# Tuning an antibody Fv against a Trp-rich protein

The starting design is an antibody Fv, a pair of heavy and light variable domains, set against a TIGR02450 family Trp-rich protein from Nitrosomonadales.

Target: MNSLKRVTSPKKLLMSKWTAVSPSHKEKHFIVTKLVMPALHNQVIEHIEVEAVHSKRSQSIPLQQLNDTTIWSQGWV

Starting design: VH: EVQLQQSGPELVKPGASVKMSCKASGYTSTNYLMNWVKQSHGKSLEWIGRINPNSGKTFYNQKFKGKATLTVDKSSRTAHMELRSLTSADSALYFCVRLDLDLSKPSYYWGQGTTVTVSS VL: DILLTQSPAILSVSPGERVSFSCRASQSGNLVLHWYQQRTNGSPRLVIKYVNILLSGIPSRFSGSGSGTDFTLSINSVESEDIADYYCQQTHNNLLTFGGGTKLEIK

Co-folded model of the target and the binder:
Amino acid sequence: MNSLKRVTSPKKLLMSKWTAVSPSHKEKHFIVTKLVMPALHNQVIEHIEVEAVHSKRSQSIPLQQLNDTTIWSQGWV
Amino acid sequence: EVQLQQSGPELVKPGASVKMSCKASGYTSTNYLMNWVKQSHGKSLEWIGRINPNSGKTFYNQKFKGKATLTVDKSSRTAHMELRSLTSADSALYFCVRLDLDLSKPSYYWGQGTTVTVSS
Amino acid sequence: DILLTQSPAILSVSPGERVSFSCRASQSGNLVLHWYQQRTNGSPRLVIKYVNILLSGIPSRFSGSGSGTDFTLSINSVESEDIADYYCQQTHNNLLTFGGGTKLEIK
């Protein structure tokens, strides 16, 4: 598996599954539930919402953060 | 508001070891990673390694394996780096660099640096 | 290992000019790329995270862009307080590397 190709386009991220490498608050497994629409129509999407499976708590994070292997592992592991 | 305090400058002879410290003040998050970075000649930045203070798990730049050892004192929550078998090439400014793992606001906080001078 | 090449080593511009800093990665892919500013006798500070996210407290004249192997930090109207060394930094497979830096000078 080529670890350099985690994130290709924002729309392909919807419903994708992720695991926090260093979980807190018992929040280990996450799903991307939303693309955060920019305030101006011609701006690119820079943020997404991830929802913890355990707590249903959602957080807005930078889209590019999913490439950070110190924070995220792809899939539920 | 996170401030990292590093131990003071070290003047040492070749072949010795030094151990420096890094402690956060004002903020006590338990979900963070502590990195260490060497800056040579006021310019070149090299990542040395990283420690997870809760698990003790470390990752090292291969160049610094055998040179650097990263530890955390759990009782004082103070991070340490030991450099062994010092040579003039180890003379540099060494930073601790804290990565907070708050998913919505991850950030890197840098200490003021510890100067190591190795002189014969 | 991913190598980051910053060019040029020195950028010399007049006040008010637009300047762009180049960072090129040796491999393409989904890189985590950050930009730091380091003033003389200071510690590096993060100015752009994740290619294009400006940190709070950093002037809006700073911006970041790029994809693949080519990344750019831009200042759209340089001010004297911007005199510093600028570094890109990446994370891949739990390893971090820095570029060699670009010094910004004012003519």

Every structure and binding change here is computed, not measured. Numbering runs sequentially along each chain. Binder residues are labelled heavy or light, and unlabelled residues belong to the target.

CDR-H3 supplies hydrophobic contacts: heavy L101 rests on the target's I71, while heavy L103 lies against F30, Q59 and W72 and hydrogen-bonds through its backbone to Q65. Heavy N31 meets the loop at S22 and S24. Light Y50 covers P62, Q64 and Q65 and hydrogen-bonds to D68, with light I53 also on P62. Light V32 sits on N67 and D68, light N30 reaches L4, K5 and N67, and the backbone of light N94 bonds to T69.

## 1. Heavy 54 and 108

Heavy N54R + heavy Y108R enhances predicted binding. In CDR-H2, heavy N54 makes no lasting contact, but the longer arginine hydrogen-bonds to the backbone of target P23. Heavy N31 also gains bonds to S22, P23 and S24, while heavy L101 loosens from I71 and light Y50 loses its bond to D68.

Heavy 108 has no steady partner either way, so a firmer hold on the loop is the likelier explanation. Both mutations are carried forward.

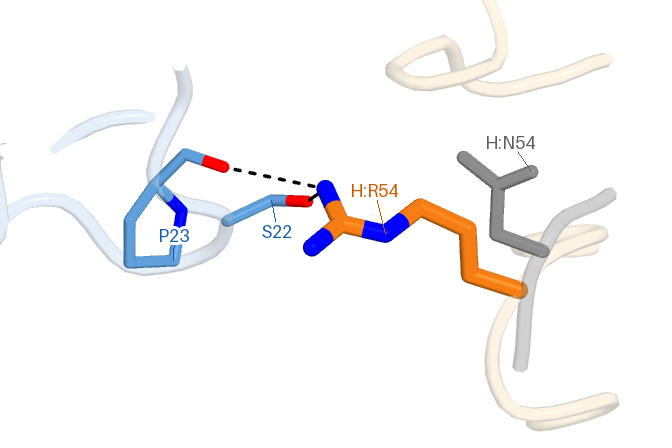
Heavy N54R beside target S22 and P23, with the old side chain gray, the new one orange and target residues blue. These views use one predicted model apiece and draw its polar contacts as dashes; only those that persist from model to model count as bonds in the text.

## 2. Heavy 101 and 103, light 52

In the heavy L101D + heavy L103I + light N52D variant, predicted binding is far weaker than in the best design so far. No reliable pose emerges, so only the old contacts can guide us. Heavy L103 lies on target F30 and W72, heavy L101 grazes S22, S24 and I71, and light N52 rests against E46. Aspartates beside hydrophobic I71 and acidic E46 could both be costly, but neither is tested alone.

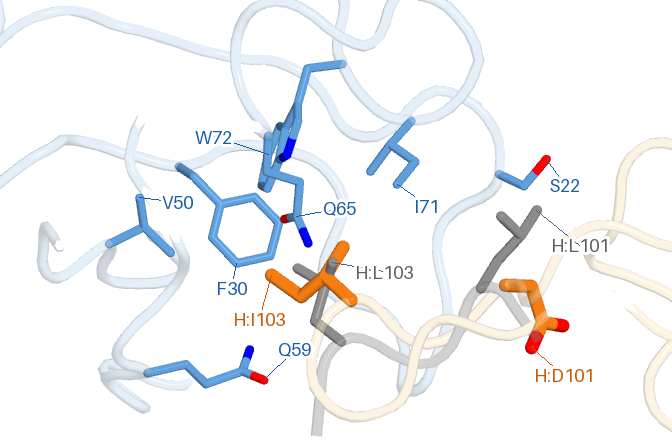
Heavy L103I and heavy L101D among target S22, F30, I71 and W72.

## 3. Heavy 29, light 93

What heavy S29F + light N93D does is sharply reduce predicted binding. The Fv adopts a different pose, in which light D93 lies against target Q64, whereas light N93 only brushes S3 and T69. Heavy 29 makes no steady contact in either form. The contacts do not explain the shift.

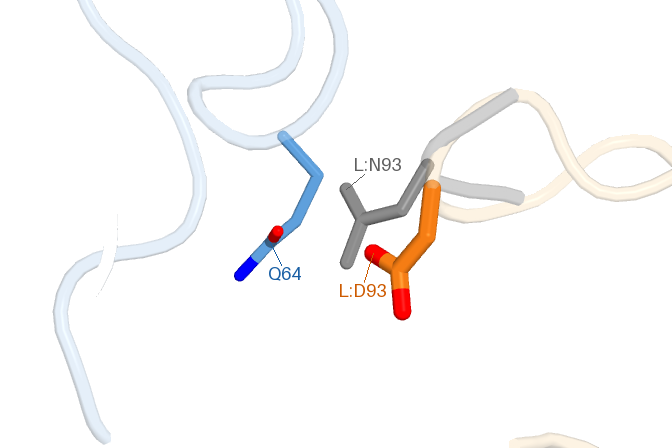
Light N93D near target Q64, with the old binder laid onto the new pose.

## 4. Heavy 99, light 31

I read heavy L99R + light L31Q as a large loss for predicted binding. The variant has no dependable pose. Beforehand, heavy L99 has no regular partner and light L31 only skims target Q64 and N67, so lost contacts offer little explanation.

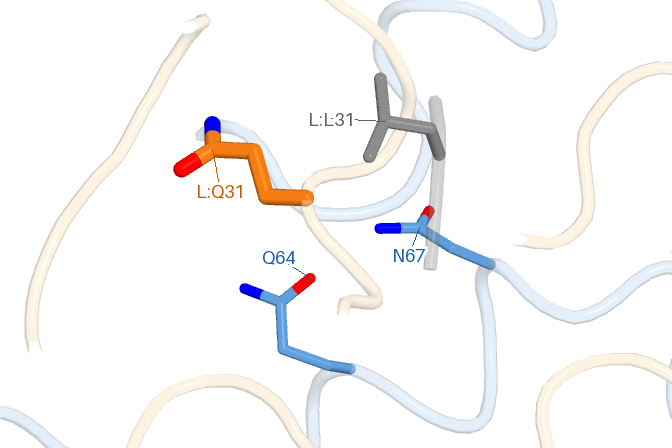
Light L31Q near target Q64 and N67, with the variant laid onto the earlier pose.

## 5. Heavy 102, light 31

Heavy D102N + light L31W roughly preserves predicted binding. Heavy D102 rests on target S24 and hydrogen-bonds to H25, while the neutral asparagine merely grazes Q59. Light W31, for all its size, touches Q64 and N67 as faintly as leucine does.

Backbone bonds also shift: heavy L103 gains one to Q65, heavy S104 loses one to Q59, and heavy N31 loses its bond to P23. The H25 bond appears dispensable here, and neither mutation is kept.

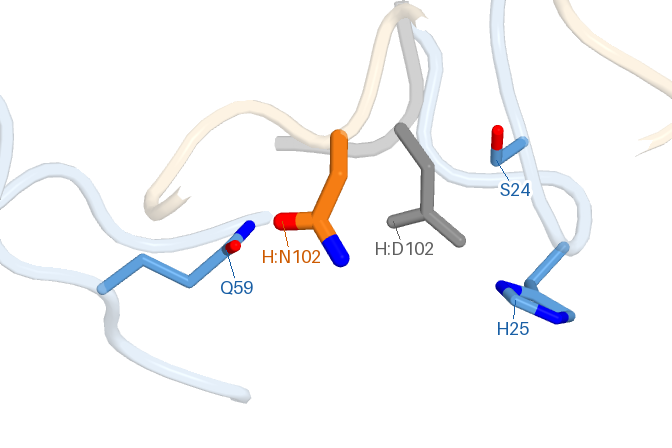
Heavy D102N with target S24, H25 and Q59.

## 6. Heavy 106, light 30 and 52

With heavy P106D + light N30G + light N52T, the modelled bond with the target is stronger than in the best design so far. Light T52 hydrogen-bonds to target E46, which the asparagine only leans on, and a hydroxyl is a good partner for a carboxylate. Light G30 gives up the asparagine's packing on L4, R6 and N67, retaining a faint touch on N67.

Heavy D106 brushes Q65, where proline has no steady contact. Heavy L103 gains a backbone bond to Q65 as heavy S104 loses its own to Q59. Replacing proline may let CDR-H3 settle differently, though the credit cannot be divided. All three mutations are carried forward.

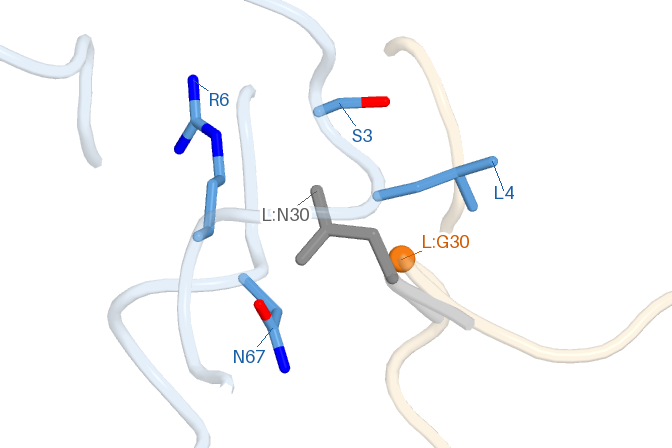
Light N30G beside target S3, L4, R6 and N67.

## 7. Light 52 and 94

Light T52N + light N94G reduces predicted binding. The restored light N52 still hydrogen-bonds to target E46, and light G94 keeps the backbone bond to T69. What disappears is the packing of light N94 on T69 and T70, which suggests that this side chain matters. New contacts from heavy L103 to Q59 and light N93 to S3 do not compensate, and the variant is dropped.

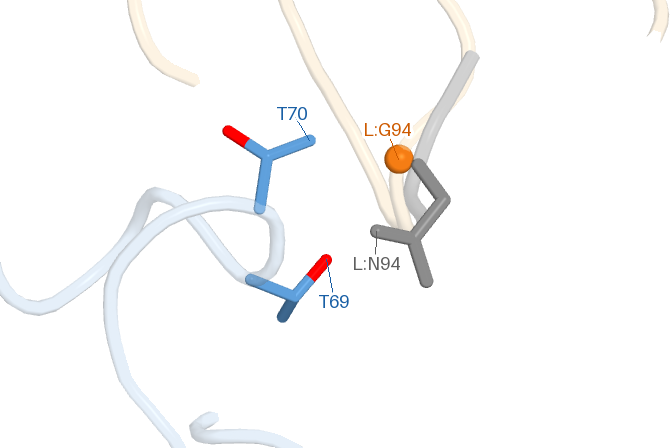
Light N94G next to target T69 and T70.

## 8. Heavy 99 and 104

As I see it, heavy L99R + heavy S104Q is a gain for predicted binding. Where leucine has no steady contact, heavy R99 forms a salt bridge with target D68 and lies against I71. Arginine suits such a spot, having a positive tip on a long, partly hydrophobic stem. Heavy Q104 settles onto Q59, whereas serine only skims Q59, S60 and I61.

Both mutations are carried forward. Heavy L99R also appears in variant 4, so that loss probably reflects light L31Q or the earlier background.

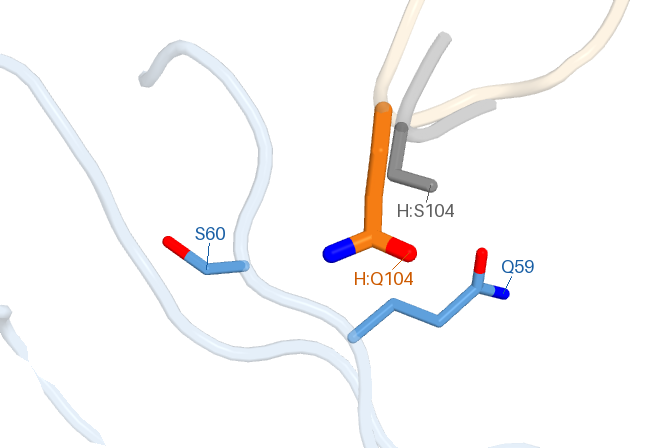
Heavy S104Q beside target Q59 and S60.

## 9. Heavy 101 and 103, light 50

Heavy L101V + heavy L103P + light Y50K greatly diminishes predicted binding, leaving no credible pose. Heavy L101 only grazes target S22 and S24, but the other two positions are well engaged. Proline lacks a backbone NH and may disturb the hold of heavy 103 on F30, W72 and Q65. Lysine cannot offer the flat ring that light Y50 lays over P62, Q64 and Q65. Either could account for the loss.

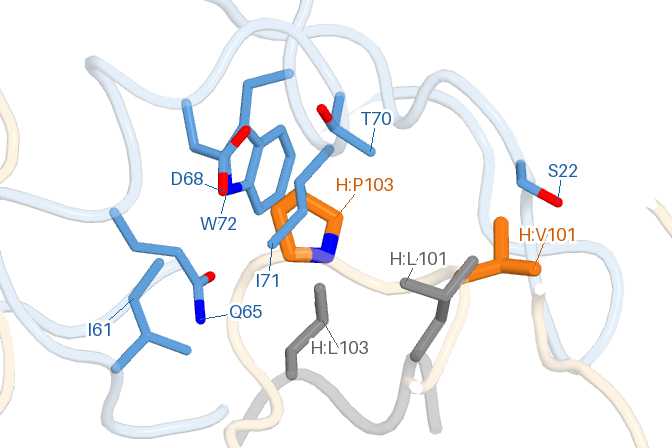
Heavy L103P and heavy L101V near target S22, Q65, I71 and W72, with the variant laid onto the earlier pose.

## 10. Heavy 103, light 29

In the heavy L103N + light G29F variant, predicted binding is weaker than in the best design so far. Heavy N103 leaves target F30 and W72, hydrogen-bonding instead to R57 and, through its backbone, to Q59. Light F29 adds only a glancing touch on L4.

Nearby, heavy L101 gains I71, heavy D102 bonds to S24 and heavy Q104 takes over the Q65 bond. Heavy R50, N52 and R99 lose contacts with T70, S22 and I71, respectively. The new polar bonds seem a poor trade for covering the aromatic patch.

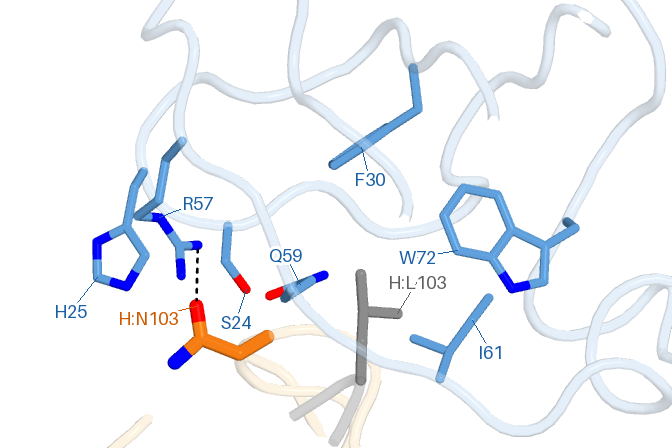
Heavy L103N among target F30, R57, Q59 and W72.

## 11. Light 29 and 50

What light G29A + light Y50R does is cut predicted binding sharply. No convincing pose is found. Light G29 has no steady contact to lose, so suspicion falls on removing the tyrosine from target P62, Q64 and Q65. As in variant 9, a flexible cation replaces a ring that fits well against proline, though neither variant isolates that change.

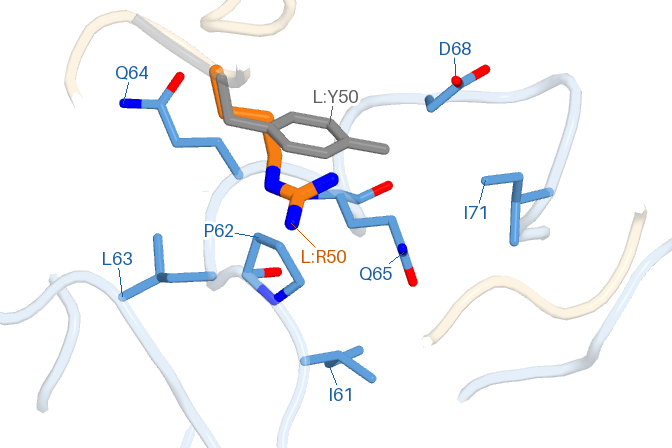
Light Y50R near target P62, Q64, Q65 and D68, with the variant laid onto the earlier pose.

## 12. Heavy 31 and 54, light 30

I count heavy N31S + heavy R54D + light G30N as about neutral for predicted binding. Heavy S31 gives up the asparagine's bonds to target S22, P23 and S24, and heavy D54 loses the P23 bond. Meanwhile, light N30 hydrogen-bonds to the backbone of L4, and heavy D106 to Q65. Either these gains offset the losses, or the loop bonds matter less than variant 1 suggests. The best design so far stands.

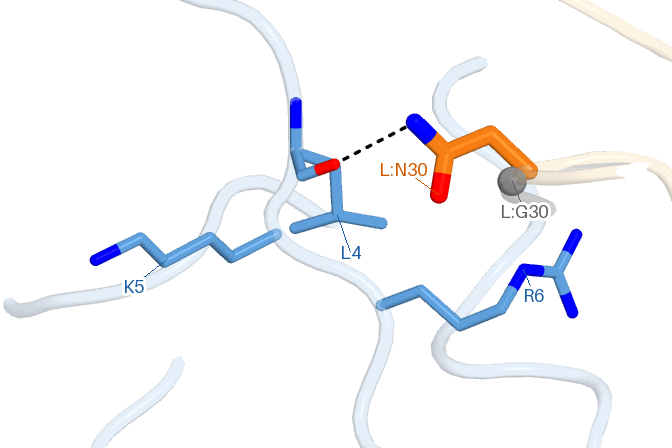
Light G30N beside target L4, K5 and R6.

## 13. Heavy 103, light 31 and 93

Heavy L103I + light L31F + light N93Y leaves predicted binding about level. Heavy I103 keeps target F30, W72 and the Q65 bond while adding Q59 and I61. Light F31 still only skims N67, and light Y93 trades a faint touch on T69 for packing on M1.

Heavy Q104 swaps its Q59 contact for a bond to the S60 backbone, and heavy D106 bonds to Q65, while heavy R50 and N52 lose T70 and S22. Nothing is kept, but isoleucine looks tolerable, which points toward the aspartates in variant 2.

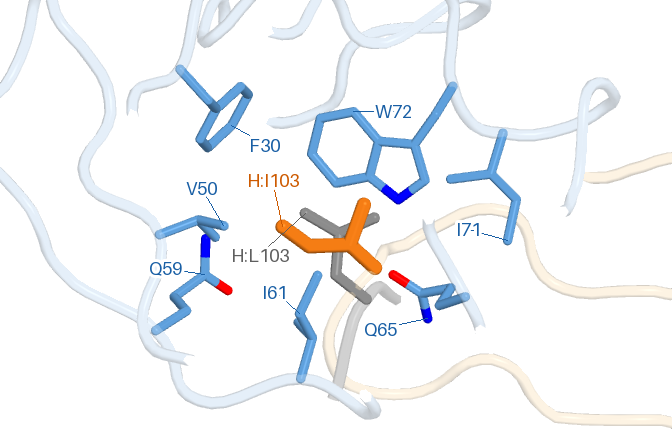
Heavy L103I among target F30, Q59, I61 and W72.

## 14. Heavy 103, light 28 and 51

With heavy L103F + light S28R + light V51P, modelled binding is about as strong as in the best design so far. Heavy F103 retains leucine's contacts and extends to target I61 and I71. Light R28, unlike the unengaged serine, brings a positive charge close to R6, and repulsion may cancel any benefit.

Light 51 grazes Q64 either way, light Y50 gains a bond to Q65, and heavy N52 loses its bond to S22. These mutations are set aside.

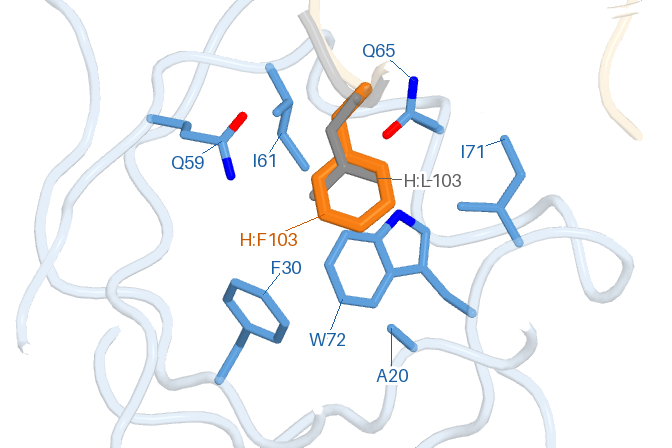
Heavy L103F against target F30, I61, I71 and W72.

## 15. Heavy 99, light 52

Heavy R99V + light T52K lowers predicted binding. Short, uncharged heavy V99 loses both the salt bridge to target D68 and the packing on I71. Light K52 replaces threonine's hydrogen bond with packing and a salt bridge at E46. The two bridges are apparently not interchangeable, which supports a real role for heavy R99, although the lysine may carry its own cost.

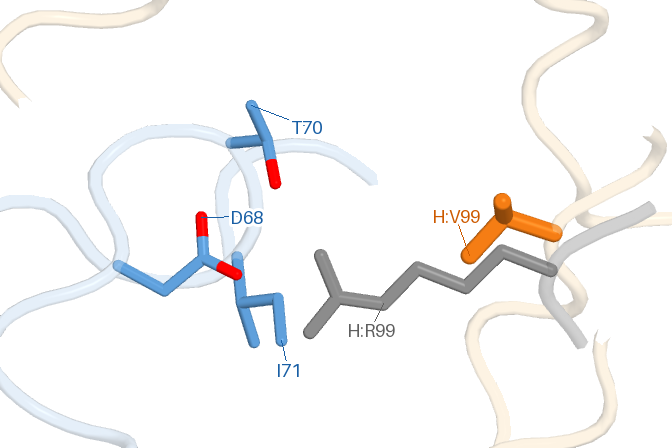
Heavy R99V near target D68, T70 and I71.

## 16. Heavy 99, 104 and 106

To my eye, heavy R99L + heavy Q104R + heavy D106P is a large loss for predicted binding. No trustworthy pose remains. The mutations remove the arginine on target D68 and I71, the glutamine on Q59, and the aspartate skimming Q65 and I71. Heavy L99 and P106 coexist in earlier designs that do have a pose, so heavy R104 or the combination may be responsible.

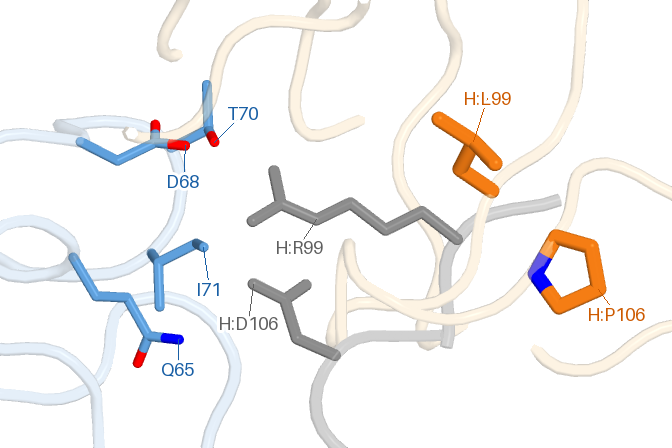
Heavy R99L and heavy D106P near target Q65, D68, T70 and I71, with the old and new side chains overlaid.

## The final design

The best design overall is variant 8, with heavy N54R + L99R + S104Q + P106D + Y108R and light N30G + N52T. Its interface is confidently modelled, and its predicted binding is far better than at the start.

Final design: VH: EVQLQQSGPELVKPGASVKMSCKASGYTSTNYLMNWVKQSHGKSLEWIGRINPRSGKTFYNQKFKGKATLTVDKSSRTAHMELRSLTSADSALYFCVRRDLDLQKDSRYWGQGTTVTVSS VL: DILLTQSPAILSVSPGERVSFSCRASQSGGLVLHWYQQRTNGSPRLVIKYVTILLSGIPSRFSGSGSGTDFTLSINSVESEDIADYYCQQTHNNLLTFGGGTKLEIK

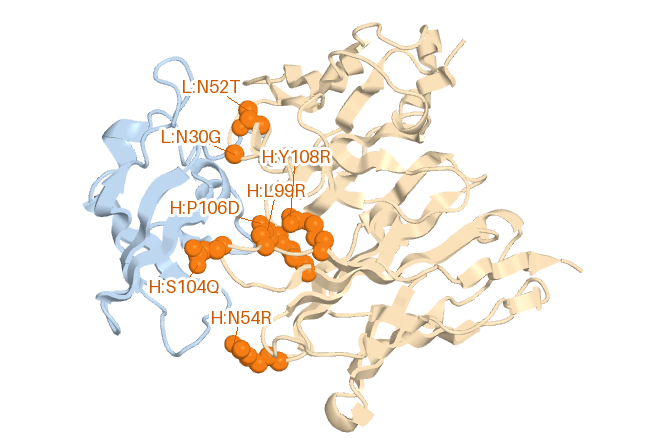
The final complex, with the target pale blue, the binder pale orange and the side chains that differ from the start as orange spheres.

## What this target wants

The predictions favor a hydrophobic side chain at heavy 103 covering target F30 and W72, with leucine, isoleucine and phenylalanine all accommodated. They also favor arginine at heavy 99 for D68 and I71, tyrosine at light 50 over P62, Q64 and Q65, and asparagine at light 94 against T69 and T70.

Around that core, heavy Q104 meets Q59, light T52 bonds to E46, and light V32 and I53 supply nonpolar packing. Heavy N31, N52 and R54 offer hydrogen bonds to the S22–S24 loop, though these look more negotiable.

The predictions discourage asparagine or proline at heavy 103, a cation at light 50, glycine at light 94, and aspartate beside I71 or E46. Since every variant combines mutations, each of these preferences remains an inference.